# Designing an antibody Fv against an ArsR family regulator

The target is an ArsR family transcriptional regulator from Seleniivibrio: MTQLDSAVEIIKSIADRNRMRILLMLNKRPMCVCELDAVLGIALSTISAHLKQMRSAGVITSEKDGRWVIYRISDDTSIRTIVSSLSGQLYDDTQVVEDLKMIDGISREECAKK

The starting Fv, numbered sequentially along each chain: VH: QVQLKQSDAELVKPGASVKISCKASGYTFTDRLMHWVKQKPEQGLDWIGYINPKSGDTKYNEKFKDKVTLTADKSSSTASMHLNSLTSEDSAVYFCKRNALFTTYWGQGTTLTVSS VL: DILMTQSHKFMSTSVGDRVSITCKASQDLEYNVAWYQQKPGRSPKVLIYSASLRHTGVPDRFTGSGSGTDFTLTISNVQSEDLTDYFCQQQFDPSLTFGVGTKLELK

Predicted starting complex, target first:
């Protein structure tokens, strides 16, 4: 896979309104699917598909923590640079502000009760 | 093109109230927070607060929360700032501002003079 | 709140000189700082965003640098029109905070 092909896959993986919201939420802290669902309010299968696409492009990684799968932004410098640039342009976007305000009050323990 | 047009300068008496407006054009008014900033002569910039025009939600700098009320009218694409119980300390230039990708937009400023 | 500290309110320079204006943040902002120029009676104009990226039409003599907590605006070959006010703003939290500003004056 060429550098151009990799760059295209990275851009495609975040070129969606909800994937961009996921990206910026994960930039704030690692999250599980149920926490992301508590903010997005879309089908869990759709969130899982978004996460798979972003993970396949190397933008996010996942790990198990007990019964939870926790997603986070990749430690790759190129990815972190892209995410930082997007965050600096979107930090006061009306949807992003609302999303990030909601995640302050959400935990995976609270989400599990639903 | 994006423009933020603010209302004209105001000369008011202590104790009065005033409304400063900011009419937005060239973009979808509900897509960005509208911020308000105070600048006294020869001084820096003080953030007053923002309004989310989509929801009407506001956030205030603590030092302005009892002085200022922010509103937004979606139908006219106009954000407004109401200042109450005016004193000479409120004499300043007031700016509305919004951010965008790779840039920021400022209104031209509204000078408020509170004079005995 | 994120504090933005500009330690020098005034700096003296001469036309043709090189001057550096500093800004320190109270927390790690990565690259999320903007620099503004403000002339008397005018609204601020953005010079630099994302610590080092020049806004369209800003002359090459304006250079931004730094990351994390320490940021610098450098003006090379200072021109007479550059003798005005400069301040930083964090692009990290929607509760906006600004440096107090640095006035660049003729020596």
């Amino acid at each position: 896979m060429t550098q151009l092909d990799s760059a295209v896959e990275i851009i495609k993986s975040i070129a969606d309104r909800n994937r961009m919201r996921i990206l910026l939420m994960l930039n704030k802290r690692p999250m599980c699917v149920c926490e992301l669902d508590a903010v997005l309010g879309i089908a869990l299968s759709t969130i899982s598909a978004h996460l798979k696409q972003m993970r396949s492009a190397g933008v996010i990684t996942s790990e198990k923590d007990g019964r939870w799968v926790i997603y986070r932004i990749s430690d790759d410098t190129s990815i972190r640079t892209i995410v930082s640039s997007l965050s600096g342009q979107l930090y006061d976007d009306t949807q992003v502000v609302e999303d990030l305000k909601m995640i302050d009050g959400i935990s995976r323990e609270e989400c599990a009760k639903k | 093109q994006v423009q933020l047009k603010q209302s004209d300068a105001e000369l008011v008496k202590p104790g009065a109230s005033v409304k400063i407006s900011c009419k937005a054009s060239g973009y979808t008014f509900t897509d960005r927070l509208m911020h308000w900033v105070k600048q006294k002569p020869e001084q820096g910039l003080d953030w007053i607060g923002y309004i989310n025009p989509k929801s009407g939600d506001t956030k205030y700098n603590e030092k302005f929360k009892d002085k200022v009320t922010l509103t937004a009218d979606k139908s006219s694409s106009t954000a407004s700032m109401h200042l109450n119980s005016l004193t000479s300390e409120d004499s300043a230039v007031y700016f509305c501002k919004r951010n965008a990708l790779f840039t920021t937009y400022w209104g031209q400023g509204t000078t408020l003079t509170v004079s005995s | 709140d994120i504090l933005m500290t500009q330690s020098h309110k005034f700096m003296s320079t001469s036309v043709g000189d090189r001057v550096s204006i500093t800004c320190k943040a109270s927390q790690d902002l990565e690259y999320n700082v903007a620099w503004y120029q403000q002339k008397p009676g005018r609204s601020p104009k953005v010079l630099i965003y994302s610590a080092s990226l020049r806004h369209t039409g800003v002359p090459d003599r304006f250079t931004g640098s730094g990351s994390g907590t320490d940021f610098t605006l450098t003006i090379s070959n200072v021109q007479s029109e550059d003798l005005t006010d400069y301040f930083c703003q964090q692009q990290f939290d929607p509760s906006l905070t600004f440096g107090v500003g640095t006035k660049l004056e003729l020596k």

All structures here are modeled, so read every effect on binding as a prediction rather than a measurement.

## CDR-H3 and the neighboring VL surface

The first variant combines VH N99→Y and VL Y49→F. VH N99, in CDR-H3, hydrogen bonds to target Y91 and D92, while the framework residue VL Y49 only grazes target Q89. The pair is predicted to impair binding, so the starting design remains the running best. No reliable pose emerges. A bulky ring probably cannot reproduce the bonds of the small amide, though the VL substitution may contribute.

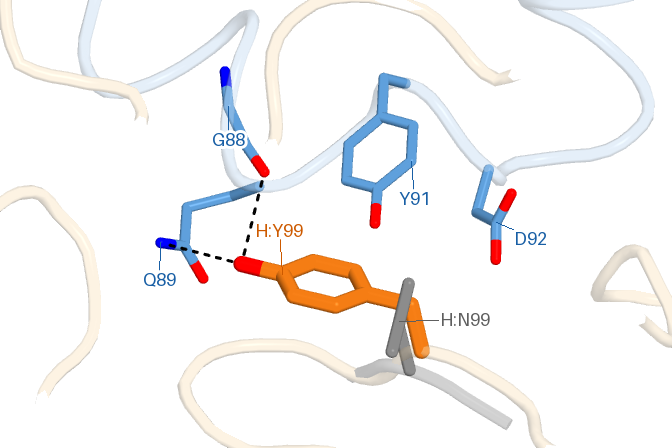
VH N99→Y near target G88, Q89, Y91 and D92, with the old side chain gray, the new one orange and target residues blue. In every panel, a dashed line is a polar contact in that particular model; the text counts only contacts that most of the models share.

Next come VH A100→T and VL Y49→H, at two positions that just brush target Q89. With these in place, the modeled target is engaged about as well as by the running best, which stays. The new residues are equally marginal, suggesting that neither position carries much load.

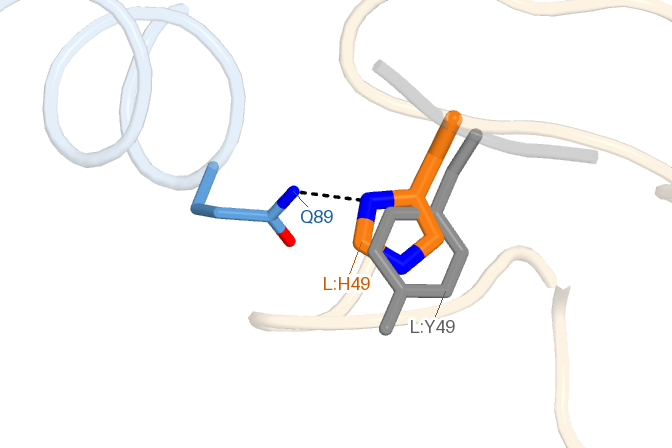
VL Y49→H beside target Q89.

In CDR-L3, VL Q90→W and VL P94→F replace a glutamine at the fringe of target Y91 and a proline packed against target D92 and V97. For this variant, the predicted affinity declines, and it is dropped. The model finds no convincing pose. Two large aromatics may crowd the loop, and removing proline may loosen its shape.

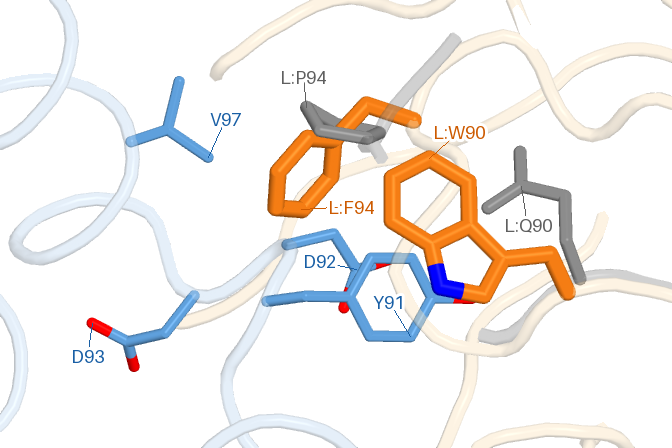
VL P94→F and VL Q90→W overlaid on the earlier pose, with target Y91, D92, D93 and V97.

Back in CDR-H3, VH L101→A removes a leucine resting on target Q89, and VH T103→N alters a faint contact with the same residue. It seems from the model that this variant binds about as strongly as the running best, which is retained. VH A101 hydrogen bonds to target Q89 through its backbone, and VH N103 makes no lasting contact. The leucine side chain looks dispensable.

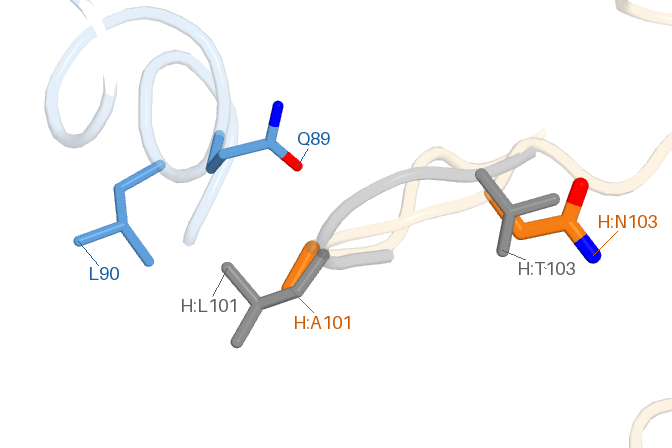
VH L101→A and VH T103→N near target Q89 and L90.

VL N32→S changes a CDR-L1 residue that skims target S84 and G88, and VL F92→Y changes a CDR-L3 residue that skims target Y91. In this variant, the computed bond with the target is about as strong as in the running best, so neither is kept. VL S32 gains a hydrogen bond to target S84, while the tyrosine stays peripheral. An exposed hydrogen bond may do little more than replace one to water.

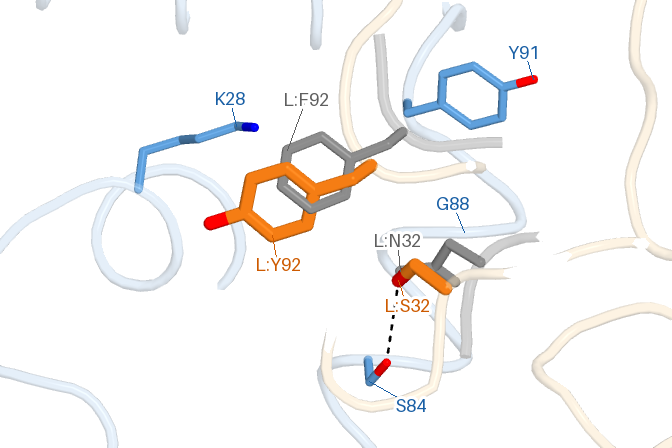
VL N32→S and VL F92→Y with target K28, S84, G88 and Y91.

## CDR-H1, CDR-L1 and the loops between them

VH R32→M removes a CDR-H1 salt bridge to target D93, and VL E30→N replaces a CDR-L1 glutamate hydrogen bonded to target S84. The prediction classes this pair as affinity-enhancing, making it the running best. VH M32 packs on target D92 and D93, and VL N30 on target S84. Neutral side chains may be cheaper to shield from water here. Backbone bonds also form from VH T30 and D31 to target T94, and from VH L33 to target D92, but these appear in neutral variants too and cannot explain the gain alone.

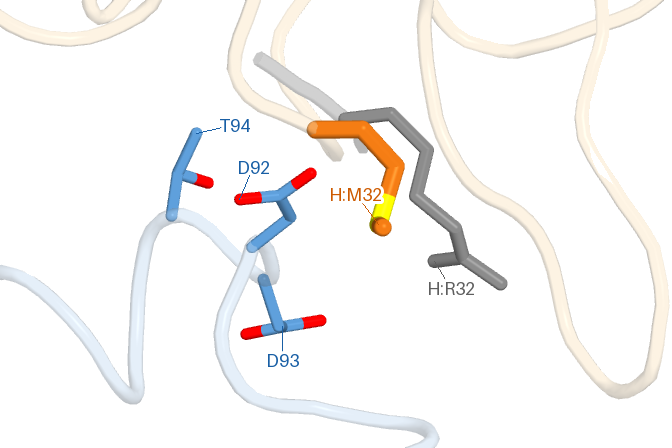
VH R32→M beside target D92, D93 and T94.

VH A100→K and VH L101→N revisit CDR-H3, where the alanine grazes target Q89 and the leucine packs on it. This pair is worth a look because it is predicted to improve binding, and both substitutions carry forward. The lysine makes no steady contact, and the asparagine hardly reaches target Q89. The benefit is probably indirect: VH F102 now lies against target S85 and G88, and VH Y50 against target V97. That may outweigh several losses, including a salt bridge from VH K54 to target E98.

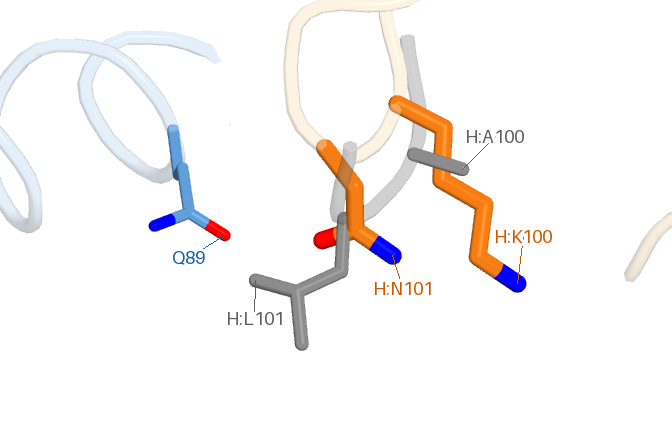
VH L101→N and VH A100→K near target Q89.

VH D31→T and VH L33→S change CDR-H1 residues whose backbones bond to the backbones of target T94 and D92, respectively. The leucine also packs on target D92 and V97. With both in place, the target is predicted to be engaged far worse than by the running best, and the variant is set aside. There is no dependable pose to inspect. Branching at VH 31 could disturb the backbone pairing, or a hydroxyl at VH 33 could be unwelcome near the target valine.

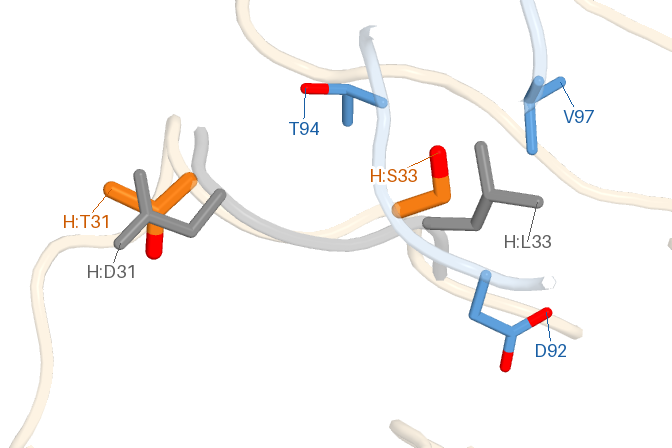
VH L33→S and VH D31→T overlaid on the earlier pose, with target D92, T94 and V97.

VH L33→F enlarges that same leucine, alongside VL P94→L. Both original residues lean on target V97. For this variant, the computed affinity declines sharply, leaving the running best unchanged. Again the pose is uncertain. Adding bulk from both sides may overfill the space around the valine.

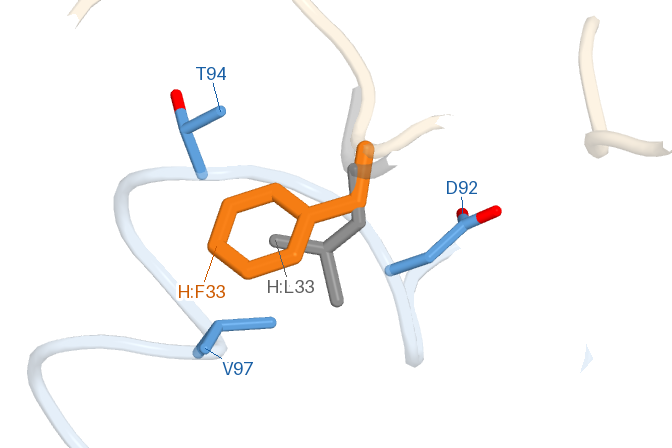
VH L33→F near target D92, T94 and V97.

VH M32→R and VL N30→E restore two starting residues. The methionine packs on target D92, while the asparagine bonds to the backbone of target R80 and rests on target S84. The model suggests that this variant binds less strongly than the running best, so the neutral pair stays. VH R32 forms a salt bridge with target D93, and VL E30 forms one with target R80. However, VL D28 loses its own bridge to that arginine, and VL Y31 loses its backbone bond to target S84. The glutamate appears to compete with an existing partner.

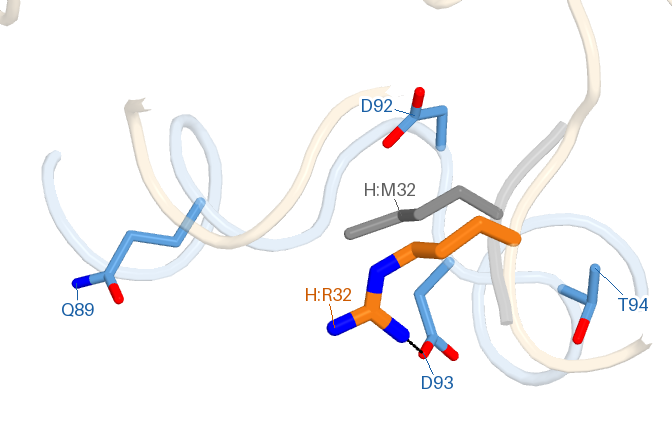
VH M32→R with target Q89, D92, D93 and T94.

VH M32→R is then paired with VH N101→F, replacing the methionine on target D92 and the asparagine at the edge of target Q89. In this variant, the predicted bond is weaker than in the running best, and it is discarded. The arginine only brushes target D92, D93 and T94. VH F101 packs on target Q89 and L90, but VH F102 leaves target S85 and G88, and VH Y50 leaves target V97. This resembles the arrangement with leucine at VH 101, hinting that a large hydrophobe there shifts its neighbors.

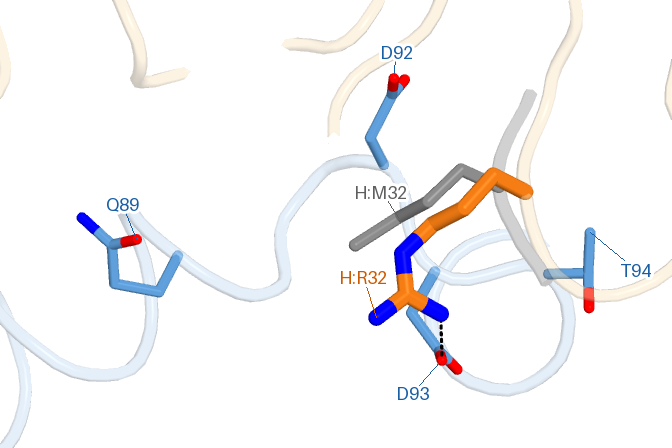
VH M32→R near target Q89, D92, D93 and T94.

## CDR-H2 and the VL loops

VH N52→A removes a CDR-H2 amide that packs on target T94 and hydrogen bonds to target E98. It comes with VL N30→E, at the asparagine touching target R80 and S84. The computed classification is affinity-reducing, so neither is adopted. The alanine has no stable contact, and VH L33 loses its backbone bond to target D92. The glutamate again pairs with target R80 while the VL D28 bridge and VL Y31 backbone bond disappear. Either substitution could account for the decline.

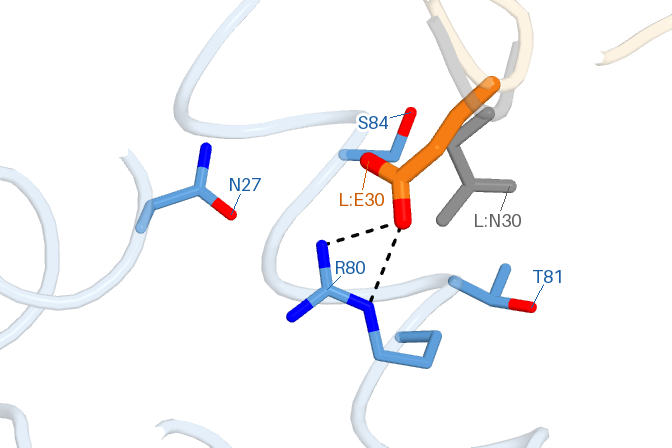
VL N30→E with target N27, R80, T81 and S84.

VL N32→Y and VL P94→Y replace an asparagine now hydrogen bonded to target S84 and the proline on target V97. Together they are predicted to impair binding severely, and the running best stands. No credible pose is found. Every larger residue tried at VL 94 has ended this way, which suggests a need for proline's compact ring, although each came with a second substitution.

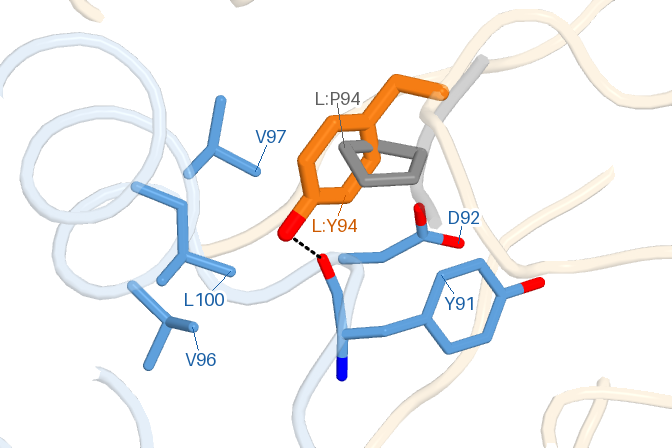
VL P94→Y near target Y91, D92, V96, V97 and L100.

VH N101→S alters the light contact with target Q89, and VL N30→H replaces the amide bonded to the backbone of target R80. With these in place, modeled engagement is worse than for the running best, so both asparagines remain. The serine just grazes target G88 and Q89. The histidine packs on target R80 and S84 and hydrogen bonds to the latter, yet the same VL D28 and Y31 interactions vanish as with glutamate. Asparagine at VL 30 thus seems to support its neighbors through its fit, beyond simply being uncharged.

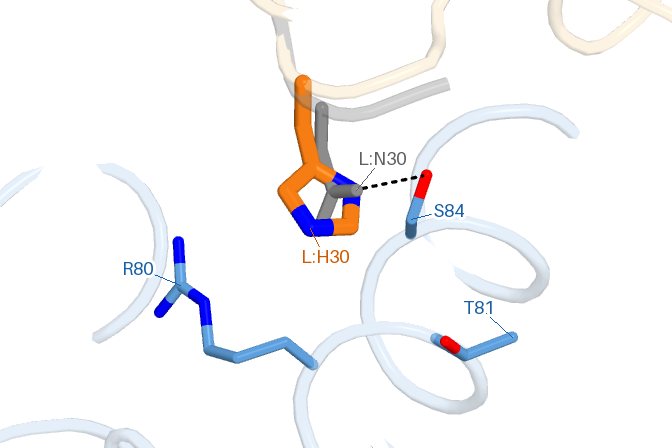
VL N30→H beside target R80, T81 and S84.

## The CDR-H1 backbone and the target S84 region

VH L33→A trims the leucine on target D92 and V97, while VL Y31→L replaces a tyrosine whose backbone bonds to target S84. For this variant, the predicted affinity improves greatly, and it becomes the running best. VH A33 keeps the backbone bond to target D92, and VL L31 packs on target S84. In CDR-H2, VH N52 trades its bond to target E98 for one to the backbone of target T94, VH P53 packs on target T94, and VH D57 packs on target K101. Alanine may let this loop approach more closely, though VL L31 could share the credit. Since the serine variant fared badly, small size alone is no guarantee.

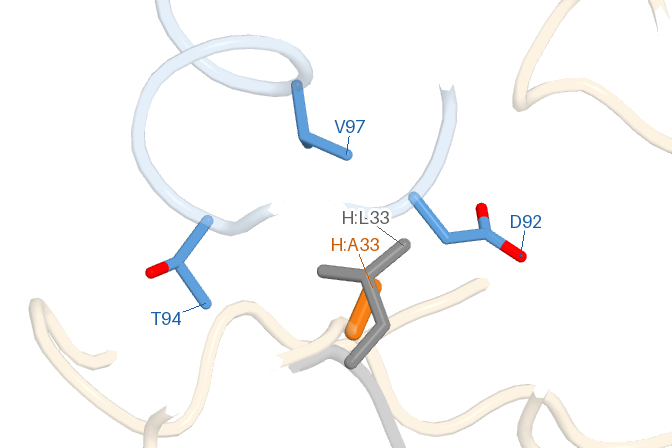
VH L33→A near target D92, T94 and V97.

VH A33→F changes the alanine backbone-bonded to target D92, and VH F102→Y adds a hydroxyl to the ring on target S85, G88 and Q89. This variant is expected to bind far less strongly than the running best and is not kept. VH Y102 retains its packing and gains a bond to the backbone of target S85. VH F33 packs on target D92, T94 and V97, but the backbone bonds from VH 30, 31 and 33 are all gone. The phenylalanine probably wedges CDR-H1 away, consistent with the earlier variant containing it.

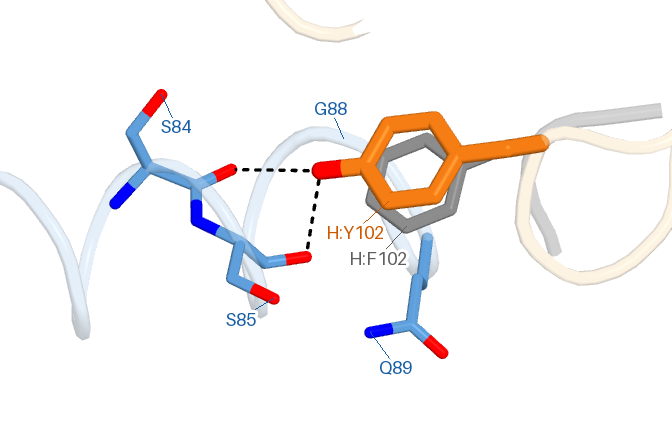
VH F102→Y with target S84, S85, G88 and Q89.

## What this target wants from a binder

The best design overall carries VH R32→M, L33→A, A100→K and L101→N, plus VL E30→N and Y31→L. It is predicted to bind far better than the starting Fv, with a confidently modeled interface.

Its sequence: VH: QVQLKQSDAELVKPGASVKISCKASGYTFTDMAMHWVKQKPEQGLDWIGYINPKSGDTKYNEKFKDKVTLTADKSSSTASMHLNSLTSEDSAVYFCKRNKNFTTYWGQGTTLTVSS VL: DILMTQSHKFMSTSVGDRVSITCKASQDLNLNVAWYQQKPGRSPKVLIYSASLRHTGVPDRFTGSGSGTDFTLTISNVQSEDLTDYFCQQQFDPSLTFGVGTKLELK

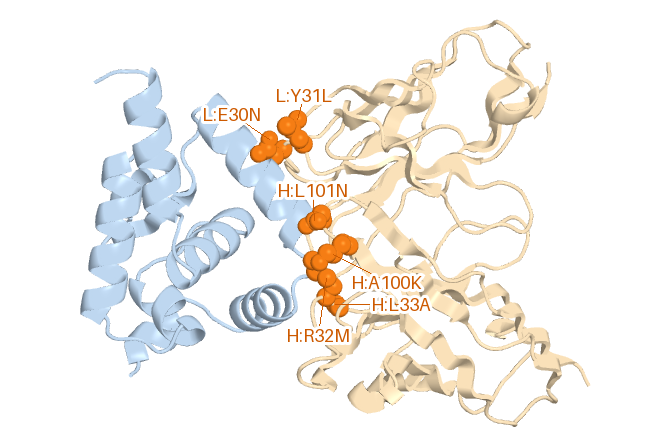
The whole final complex, with the target pale blue, the binder pale orange and side chains that differ from the start as orange spheres.

The predictions favor a close backbone fit between CDR-H1 and target D92 and T94, with methionine at VH 32 and alanine at VH 33. Polar side chains anchor the same target loop: VH H35 bonds to target D92, VH N99 to target Y91 and D92, and VH N52 to the backbone of target T94.

Around that core, the models favor compact proline at VL 94 and aromatic VH Y50 against target V97. VH F102 covers target S85, G88 and Q89, apparently helped by the polar VH K100 and N101 beside it. Target S84 suits the amides of VL N30 and N32 and the nonpolar VL L31. Salt bridges line the rim, joining VL D28 to target R80, VL D93 to target K28, VH D57 to target K101 and VH K59 to target D104.

Although the substitutions were all tested in pairs, the predictions argue against added bulk at VH 33, VH 99 and VL 94, arginine at VH 32, and glutamate or histidine at VL 30. A new contact is a poor trade when it displaces the backbone bonds and neighboring interactions already in place.